# Editing a minibinder against a Paenibacillus LytTr domain protein

A tyrosine stood out at this site, on a strand that offered a binder both an aromatic ring to lean on and a backbone to pair with. It belonged to our target, a LytTr DNA-binding domain-containing protein from Paenibacillus.

Target sequence: MNAAERERNVYEEFDVVRDILYFRVGAHHLVSFHGRNYNIKRRMSADQIRKLTADAHFFKVSSDCYVNLGKVDAIRDGIVVFRVPGADGKQIVISRRKRNQLQTLLQNRNQGTAS

Starting binder, 70 residues: DVLEKIEELKEIFEKNGYEATIKDEKDSITLTATRTKGDIENTFFLKVPKSAKSVWLYTPDGKAYRIPLN

Computed backbone of the complex, before any changes:
């Protein structure tokens, strides 16, 4: 089985919460979704973007970048580290204030019923 | 060899409408394959060490494919 034969299924059928490491909201309603070996750019309505950016599974690390809390492993040297290697090798830099917020969320995620 | 296997994968992507390129570097090989369908641009990329015995290709439908390189 090769990945090219699965093109008939249209790659727009992805599960954002399950599979996407992070997304960026660009100009002209263009959103890029970054998976392990792929990134998908698609145009979305303003309403779709509002719902996406308000989703509690994602945390806003910068003006345009939202990371999947379930996929984050750690923050090292001001950079978000995912549980699996990032899709394009680019590093997601996070400010000190956002880092503290994200670290708190990750701690609560790992505590289960105690949180 | 790793380059030969990645060239085969590039050809498969091209047969399926992707514009694909290979970047052959000192210690690694990178395949990038991009296709636009309507309002969606999908890009696959694989960066593999030249010493690698296999690589995993993860696809948006949630599946993973192991590609032997050696």
């Amino acid at each position: 089985m090769n990945a090219a034969e699965r093109e008939r299924n249209v790659y727009e059928e992805f599960d954002v919460v399950r599979d996407i490491l992070y997304f960026r909201v660009g100009a002209h309603h263009l959103v890029s979704f970054h998976g392990r070996n792929y990134n998908i750019k698609r145009r979305m309505s303003a309403d779709q973007i509002r719902k996406l950016t308000a989703d509690a599974h994602f945390f806003k690390v910068s003006s345009d970048c939202y990371v999947n809390l379930g996929k984050v492993d750690a923050i090292r040297d001001g950079i978000v580290v995912f549980r699996v290697p990032g899709a394009d090798g680019k590093q997601i830099v996070i400010s000190r204030r956002k880092r503290n917020q994200l670290q708190t969320l990750l701690q609560n995620r790992n505590q289960g019923t105690a949180s | 060899d790793v380059l030969e296997k990645i060239e085969e994968l590039k050809e498969i992507f091209e047969k399926n409408g992707y514009e694909a390129t290979i970047k052959d570097e000192k210690d690694s090989i990178t395949l990038t394959a991009t296709r636009t369908k309507g309002d969606i641009e999908n890009t696959f990329f694989l960066k593999v060490p030249k010493s690698a015995k296999s690589v995993w290709l993860y696809t948006p439908d949630g599946k993973a494919y192991r590609i032997p390189l050696n």

Every structure and binding outcome here was computed, and none was measured.

The binder began with its third strand alongside the target's strand, its Glu41, Thr43 and Phe45 making backbone hydrogen bonds to target Lys41, Asn39 and Asn37. Binder Phe44, Phe45 and Pro60 gathered around that tyrosine, target Tyr38. Each candidate was built on the running best, and only improvements were carried forward.

## Phenylalanine 13 to glutamate, aspartate 39 to asparagine

Binder Phe13, in the first helix, had no lasting target contact, while loop residue Asp39 grazed target Lys41, Arg42 and Arg43. The pair of edits was expected to weaken the complex. No reliable pose emerged, so contacts could not explain why.

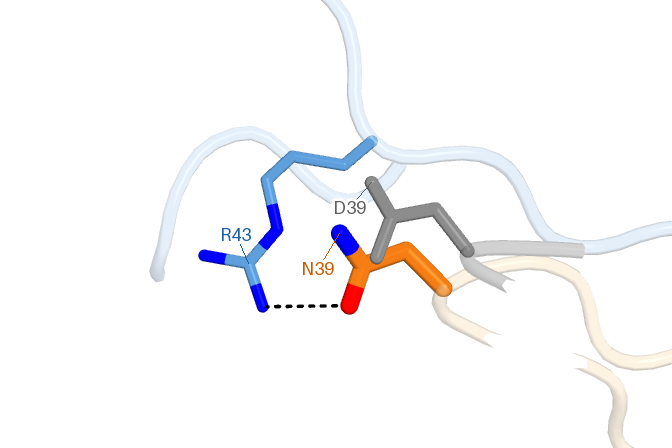
Aspartate 39 to asparagine near target Arg43, with the old side chain gray, the new one orange and the target blue. Each close-up shows one of several predicted models, with close polar atoms joined by dashes; the description keeps to bonds found in a majority of the models.

## Lysine 63 to tyrosine

On the binder's fifth strand, Lys63 brushed target Arg6. Should the binder carry tyrosine there, its affinity was predicted to hold steady. The ring found no regular partner, suggesting that this position contributed little.

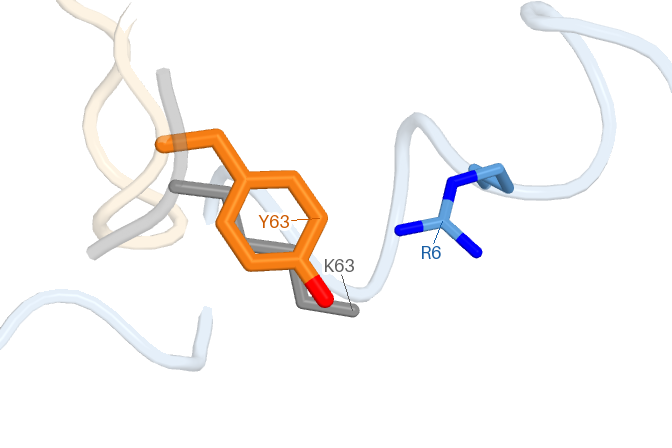
Lysine 63 to tyrosine, with target Arg6.

## Tyrosine 58 to histidine, proline 60 to aspartate

Binder Tyr58, on the fourth strand, hydrogen-bonded to target Arg36 and Asn37, and loop residue Pro60 rested against target Tyr38 and Ile40. Once both were edited, binding was expected to fall far below the running best. The binder's placement became uncertain. Histidine may have lacked the reach, or aspartate may have put charge against a nonpolar patch.

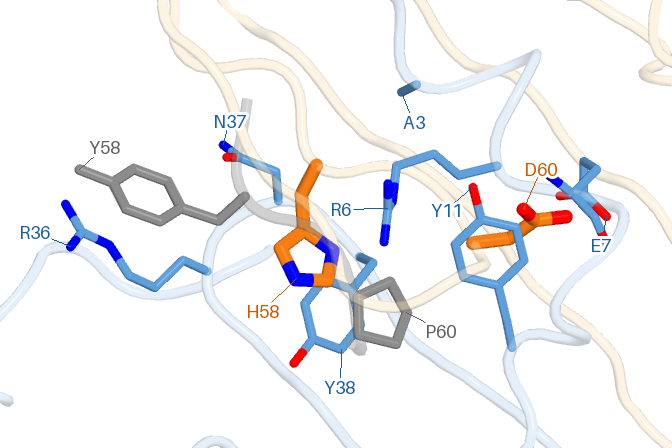
Tyrosine 58 to histidine and proline 60 to aspartate, overlaid on the earlier pose near target Arg36, Asn37 and Tyr38.

## Phenylalanine 44 to tyrosine, phenylalanine 45 to tyrosine

Both third-strand rings lay against target Tyr38. Introducing a hydroxyl on each gave essentially no shift in predicted binding. Binder Tyr44 kept its contact, while Tyr45 kept its backbone bond but left target Tyr38 and Asp88, a loss apparently tolerated here.

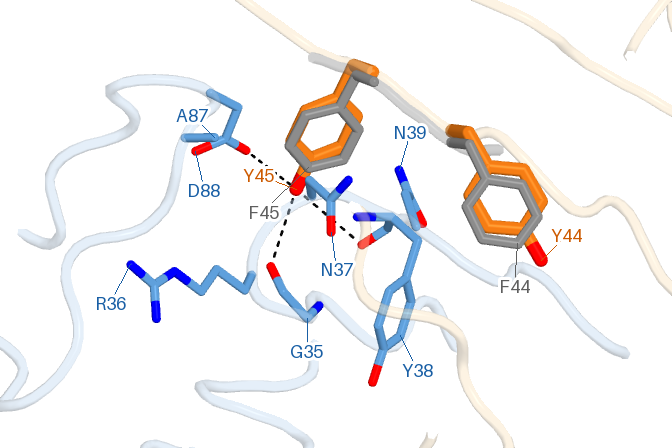
Phenylalanines 44 and 45 to tyrosine, with target Asn37, Tyr38 and Asp88.

## Glycine 62 to proline

Gly62, on the binder's fifth strand, skimmed target Arg18 and Asp19. Carrying proline there, the modelled complex appeared less stable than the running best. It had no dependable pose, perhaps because proline could not adopt glycine's backbone shape.

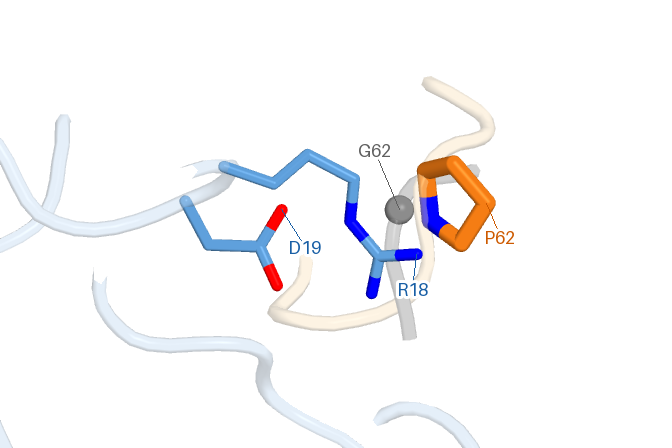
Glycine 62 to proline, with target Arg18 and Asp19.

## Leucine 57 to lysine, tyrosine 65 to glutamate

Binder Leu57, on the fourth strand, just reached target Asn37, and Tyr65, on the fifth, had no consistent target partner. When both charges went in, predicted affinity fell. The pose was unresolved, and the charges may have disturbed the binder's own sheet.

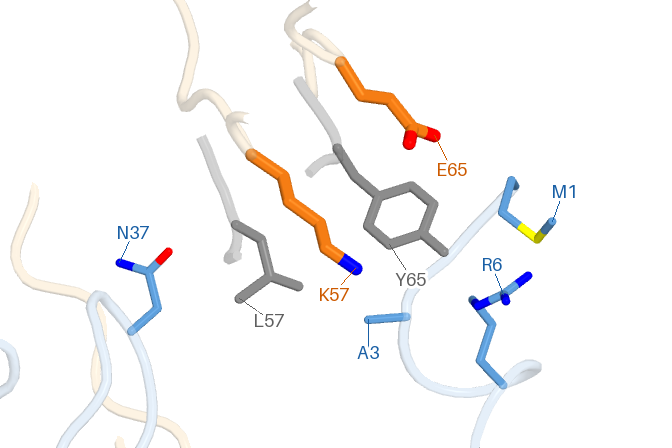
Leucine 57 to lysine and tyrosine 65 to glutamate, overlaid on the earlier pose near target Arg6 and Asn37.

## Glycine 38 to tyrosine, asparagine 42 to isoleucine

Binder Gly38, in a loop, made no lasting contact, and third-strand Asn42 grazed target Asn39 and Ile40. Together, these edits were expected to strengthen the complex greatly, and this candidate became the running best.

The binder's new Tyr38 lay on target Ala4 and Glu7, its Ile42 met target Tyr11, and its Lys37 settled against target Glu7. The likely benefit was a grip on the target's helix beside the paired strands, though neither edit was tested alone.

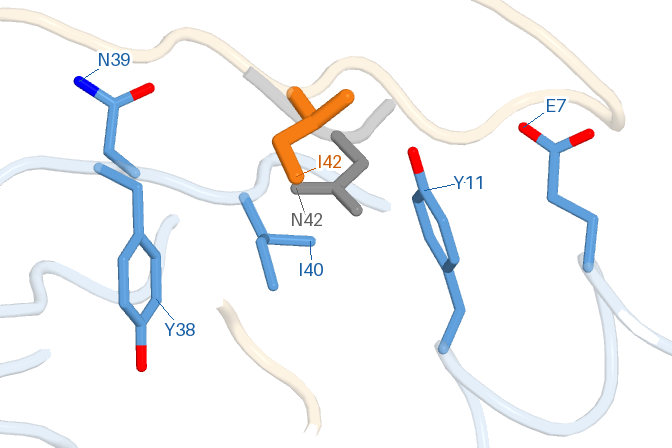
Asparagine 42 to isoleucine, with target Tyr11, Tyr38 and Ile40.

## Isoleucine 40 to asparagine, isoleucine 42 to methionine

Both third-strand isoleucines touched target Tyr11, and binder Ile40 also met target Arg42. Should the binder carry these replacements, its affinity was predicted to fall. Its Asn40 hydrogen-bonded to target Arg42 and its Met42 leaned on target Ile40, but neither covered target Tyr11. One polar bond probably could not repay that lost packing.

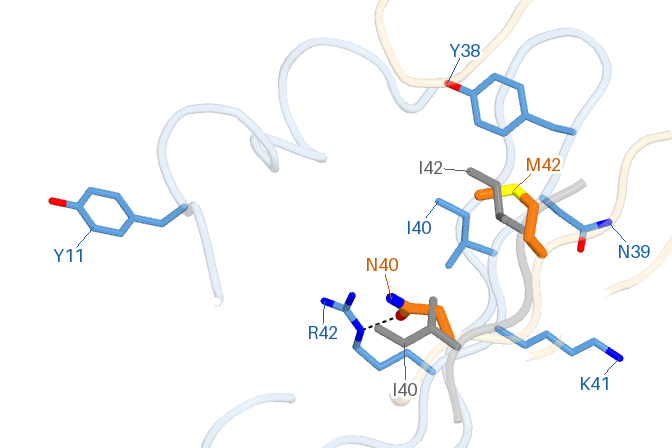
Isoleucine 40 to asparagine and isoleucine 42 to methionine, with target Tyr11, Ile40 and Arg42.

## Isoleucine 40 to tyrosine, glycine 62 to aspartate

Binder Ile40 sat against target Tyr11 and Arg42, while Gly62 hardly reached target Arg18 and Asp19. Once these edits were made, binding was expected to decrease. The new tyrosine touched target Tyr11 and Ile40. The aspartate met target Arg18 and made a backbone hydrogen bond to Asp19, but that brought two negative charges together. Repulsion or the ring's bulk may have been responsible.

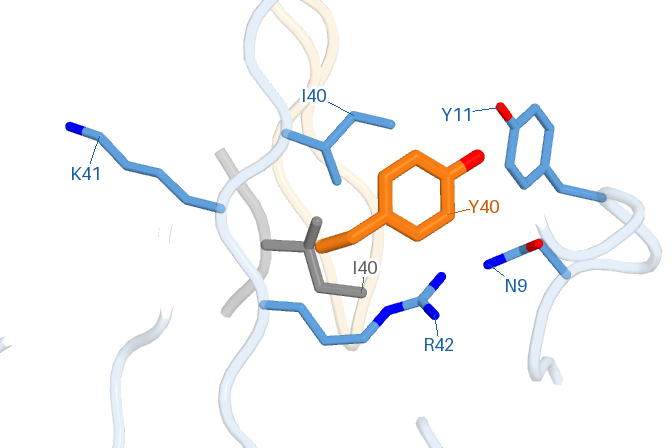
Isoleucine 40 to tyrosine, with target Tyr11, Ile40 and Arg42.

## Phenylalanine 44 to tryptophan, phenylalanine 45 to serine

Both binder rings touched target Tyr38, and Phe45 also lay against target Arg36, Asn37 and Asp88. Introducing this pair gave a decline in predicted binding. Tryptophan still met target Tyr38, but serine kept only the backbone bond. Losing one ring, or enlarging the other, may have spoiled the fit.

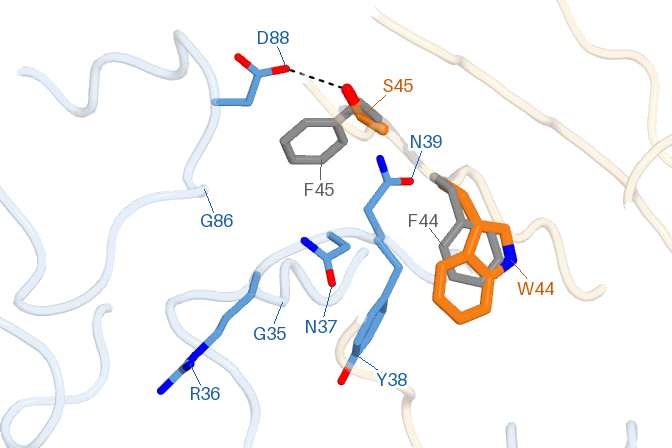
Phenylalanine 44 to tryptophan and phenylalanine 45 to serine, with target Asn37, Tyr38 and Asp88.

## Leucine 46 to tyrosine

Leu46, on the binder's third strand, rested on target Asn37. Carrying tyrosine instead, the modelled complex appeared far less stable than the running best. The same contact persisted, so contacts did not explain the drop. Perhaps the ring was too bulky.

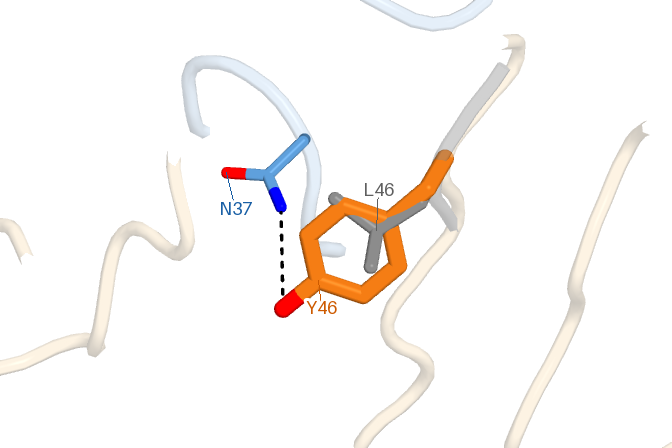
Leucine 46 to tyrosine, with target Asn37.

## Threonine 43 to phenylalanine, leucine 46 to methionine

On that same strand, binder Thr43 paired with target Asn39, and Leu46 touched target Asn37. When these edits went in, predicted affinity fell. The new ring added packing on target Asn39, but methionine scarcely reached Asn37, and binder Phe45 lost its packing on target Asn37, Tyr38 and Asp88. One gain seemingly cost several neighbouring contacts.

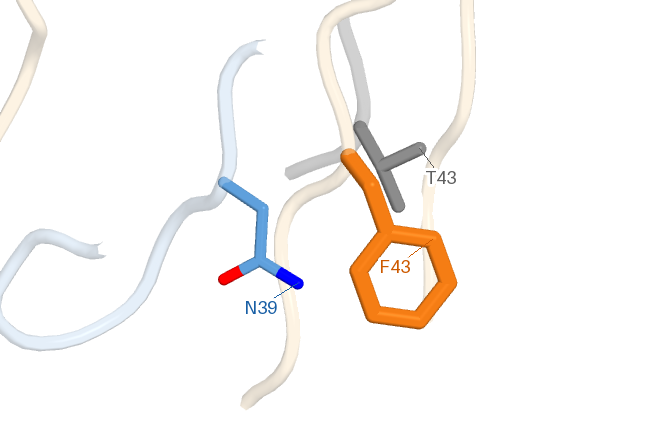
Threonine 43 to phenylalanine, with target Asn39.

## Lysine 37 to valine

Lys37, on the binder's second strand, formed a salt bridge with target Glu7. Valine there was expected to strengthen the complex, and it joined the running best.

Valine still lay against target Glu7, while binder Tyr38, Ile40 and Pro60 gained contacts with target Glu5, Glu12 and Tyr11, respectively. A compact, strand-favoring side chain may have let the target's helix sit more snugly, outweighing the lost salt bridge.

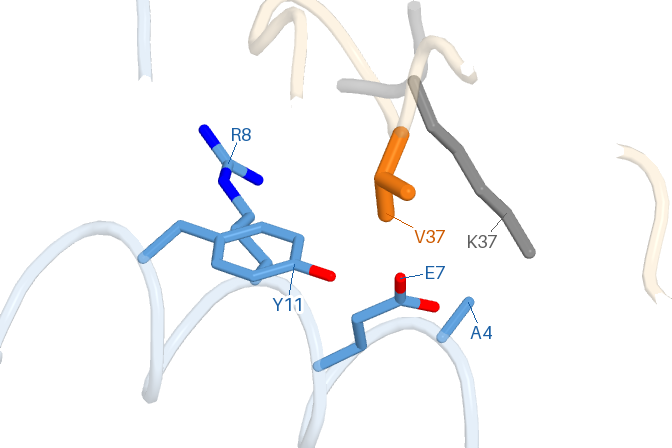
Lysine 37 to valine, with target Ala4, Glu7, Arg8 and Tyr11.

## Valine 37 to alanine, phenylalanine 45 to leucine

Binder Val37 touched target Glu7, and Phe45 covered target Tyr38 and Asn39. Once both were trimmed, binding was expected to decrease sharply. Alanine met target Tyr11, leucine kept only the backbone bond, and binder Tyr38 lost target Ala4, Glu5 and Arg8. The smaller side chains probably loosened the hold on both helix and strand.

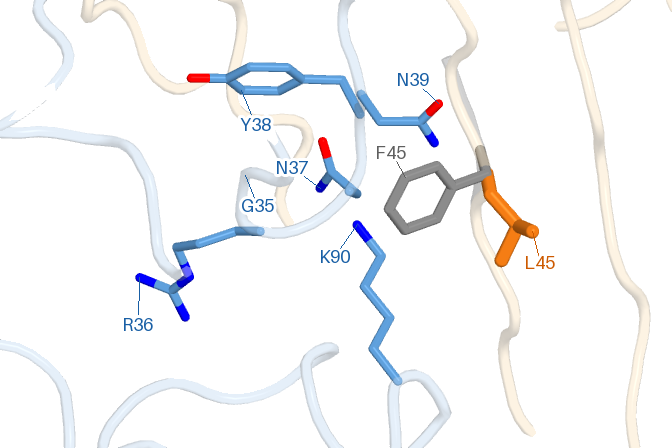
Phenylalanine 45 to leucine, with target Asn37, Tyr38 and Asn39.

## Tyrosine 18 to phenylalanine, phenylalanine 44 to tyrosine

Binder Tyr18, in a loop, brushed target Glu7 and Tyr11, while Phe44 leaned on target Tyr38. Introducing both edits gave an improvement in predicted binding, and both were kept. Binder Phe18 had no persistent target contact, Tyr44 stayed on target Tyr38, and Leu46 regained target Asn37. These small shifts offered no clear explanation.

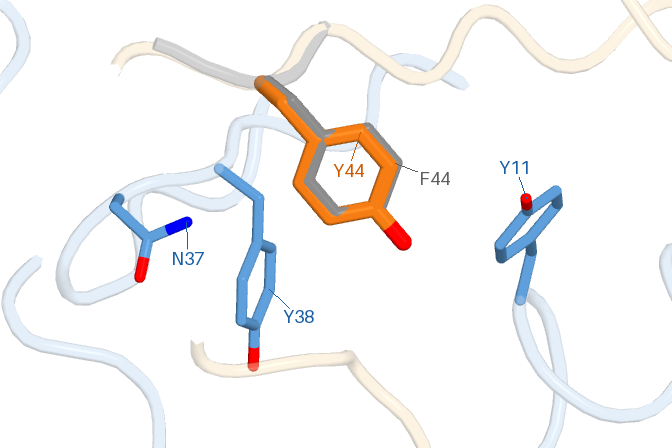
Phenylalanine 44 to tyrosine, with target Tyr11, Asn37 and Tyr38.

## Arginine 35 to asparagine, tyrosine 38 to phenylalanine

Binder Arg35, on the second strand, made a salt bridge with target Glu7, and binder Tyr38 covered target Ala4, Glu5 and Arg8. Carrying these edits, the modelled complex appeared less stable than the running best. Phenylalanine preserved the ring's contacts, but asparagine lost the bridge. That seemed the likelier cause, although the missing hydroxyl could have mattered.

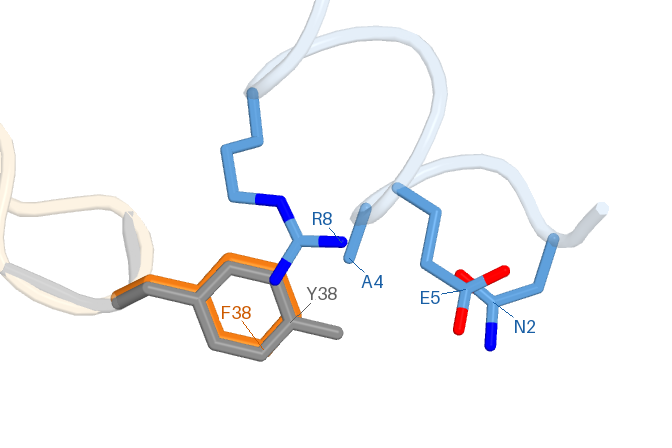
Tyrosine 38 to phenylalanine, with target Ala4, Glu5 and Arg8.

## Arginine 35 to lysine, aspartate 61 to glutamine

Binder Arg35 paired with target Glu7, and loop residue Asp61 skimmed target Val10 and Arg18. When these edits went in, predicted affinity held, so the running best stayed. Lysine preserved the salt bridge and glutamine settled against target Val10, suggesting that either positive side chain could serve at position 35.

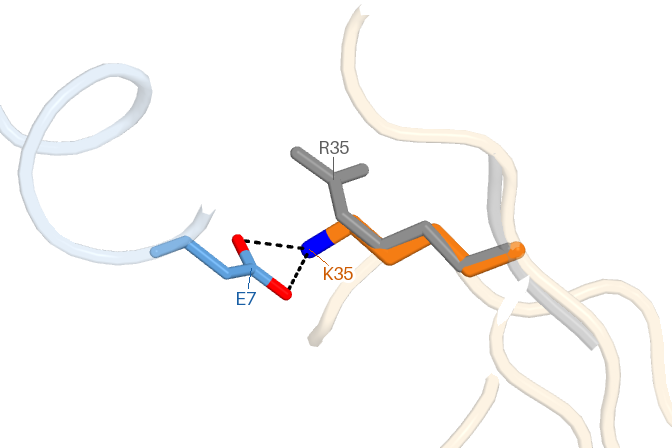
Arginine 35 to lysine, with target Glu7.

## What this target wanted from a binder

The best design overall: DVLEKIEELKEIFEKNGFEATIKDEKDSITLTATRTVYDIEITYFLKVPKSAKSVWLYTPDGKAYRIPLN

It carried tyrosine 18 to phenylalanine, lysine 37 to valine, glycine 38 to tyrosine, asparagine 42 to isoleucine and phenylalanine 44 to tyrosine. It was predicted to bind far better than the start, with a confidently modelled interface.

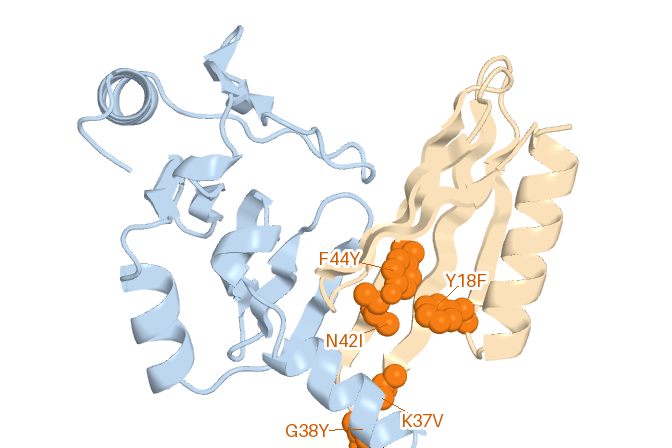
The final complex, with the target pale blue, the binder pale orange and the changed side chains as orange spheres.

So what should you take away? The predictions favored a binder that paired its backbone with the target's strand through positions 41, 43 and 45, and also gripped the neighbouring helix. For that grip, they favored a positive charge at binder position 35 facing target Glu7, valine at 37, tyrosine at 38, and isoleucines at 40 and 42 against target Tyr11. Along the target's strand, they favored single aromatic rings at binder positions 44 and 45, leucine at 46, a hydrogen-bonding tyrosine at 58 and proline at 60.

They disfavored tyrosine at binder position 46 and proline at 62. Less certainly, since these edits came in pairs, they argued against shrinking 37 or 45, a small polar residue at 40, added bulk at 43, and acidic side chains facing the target's Tyr38 or Asp19.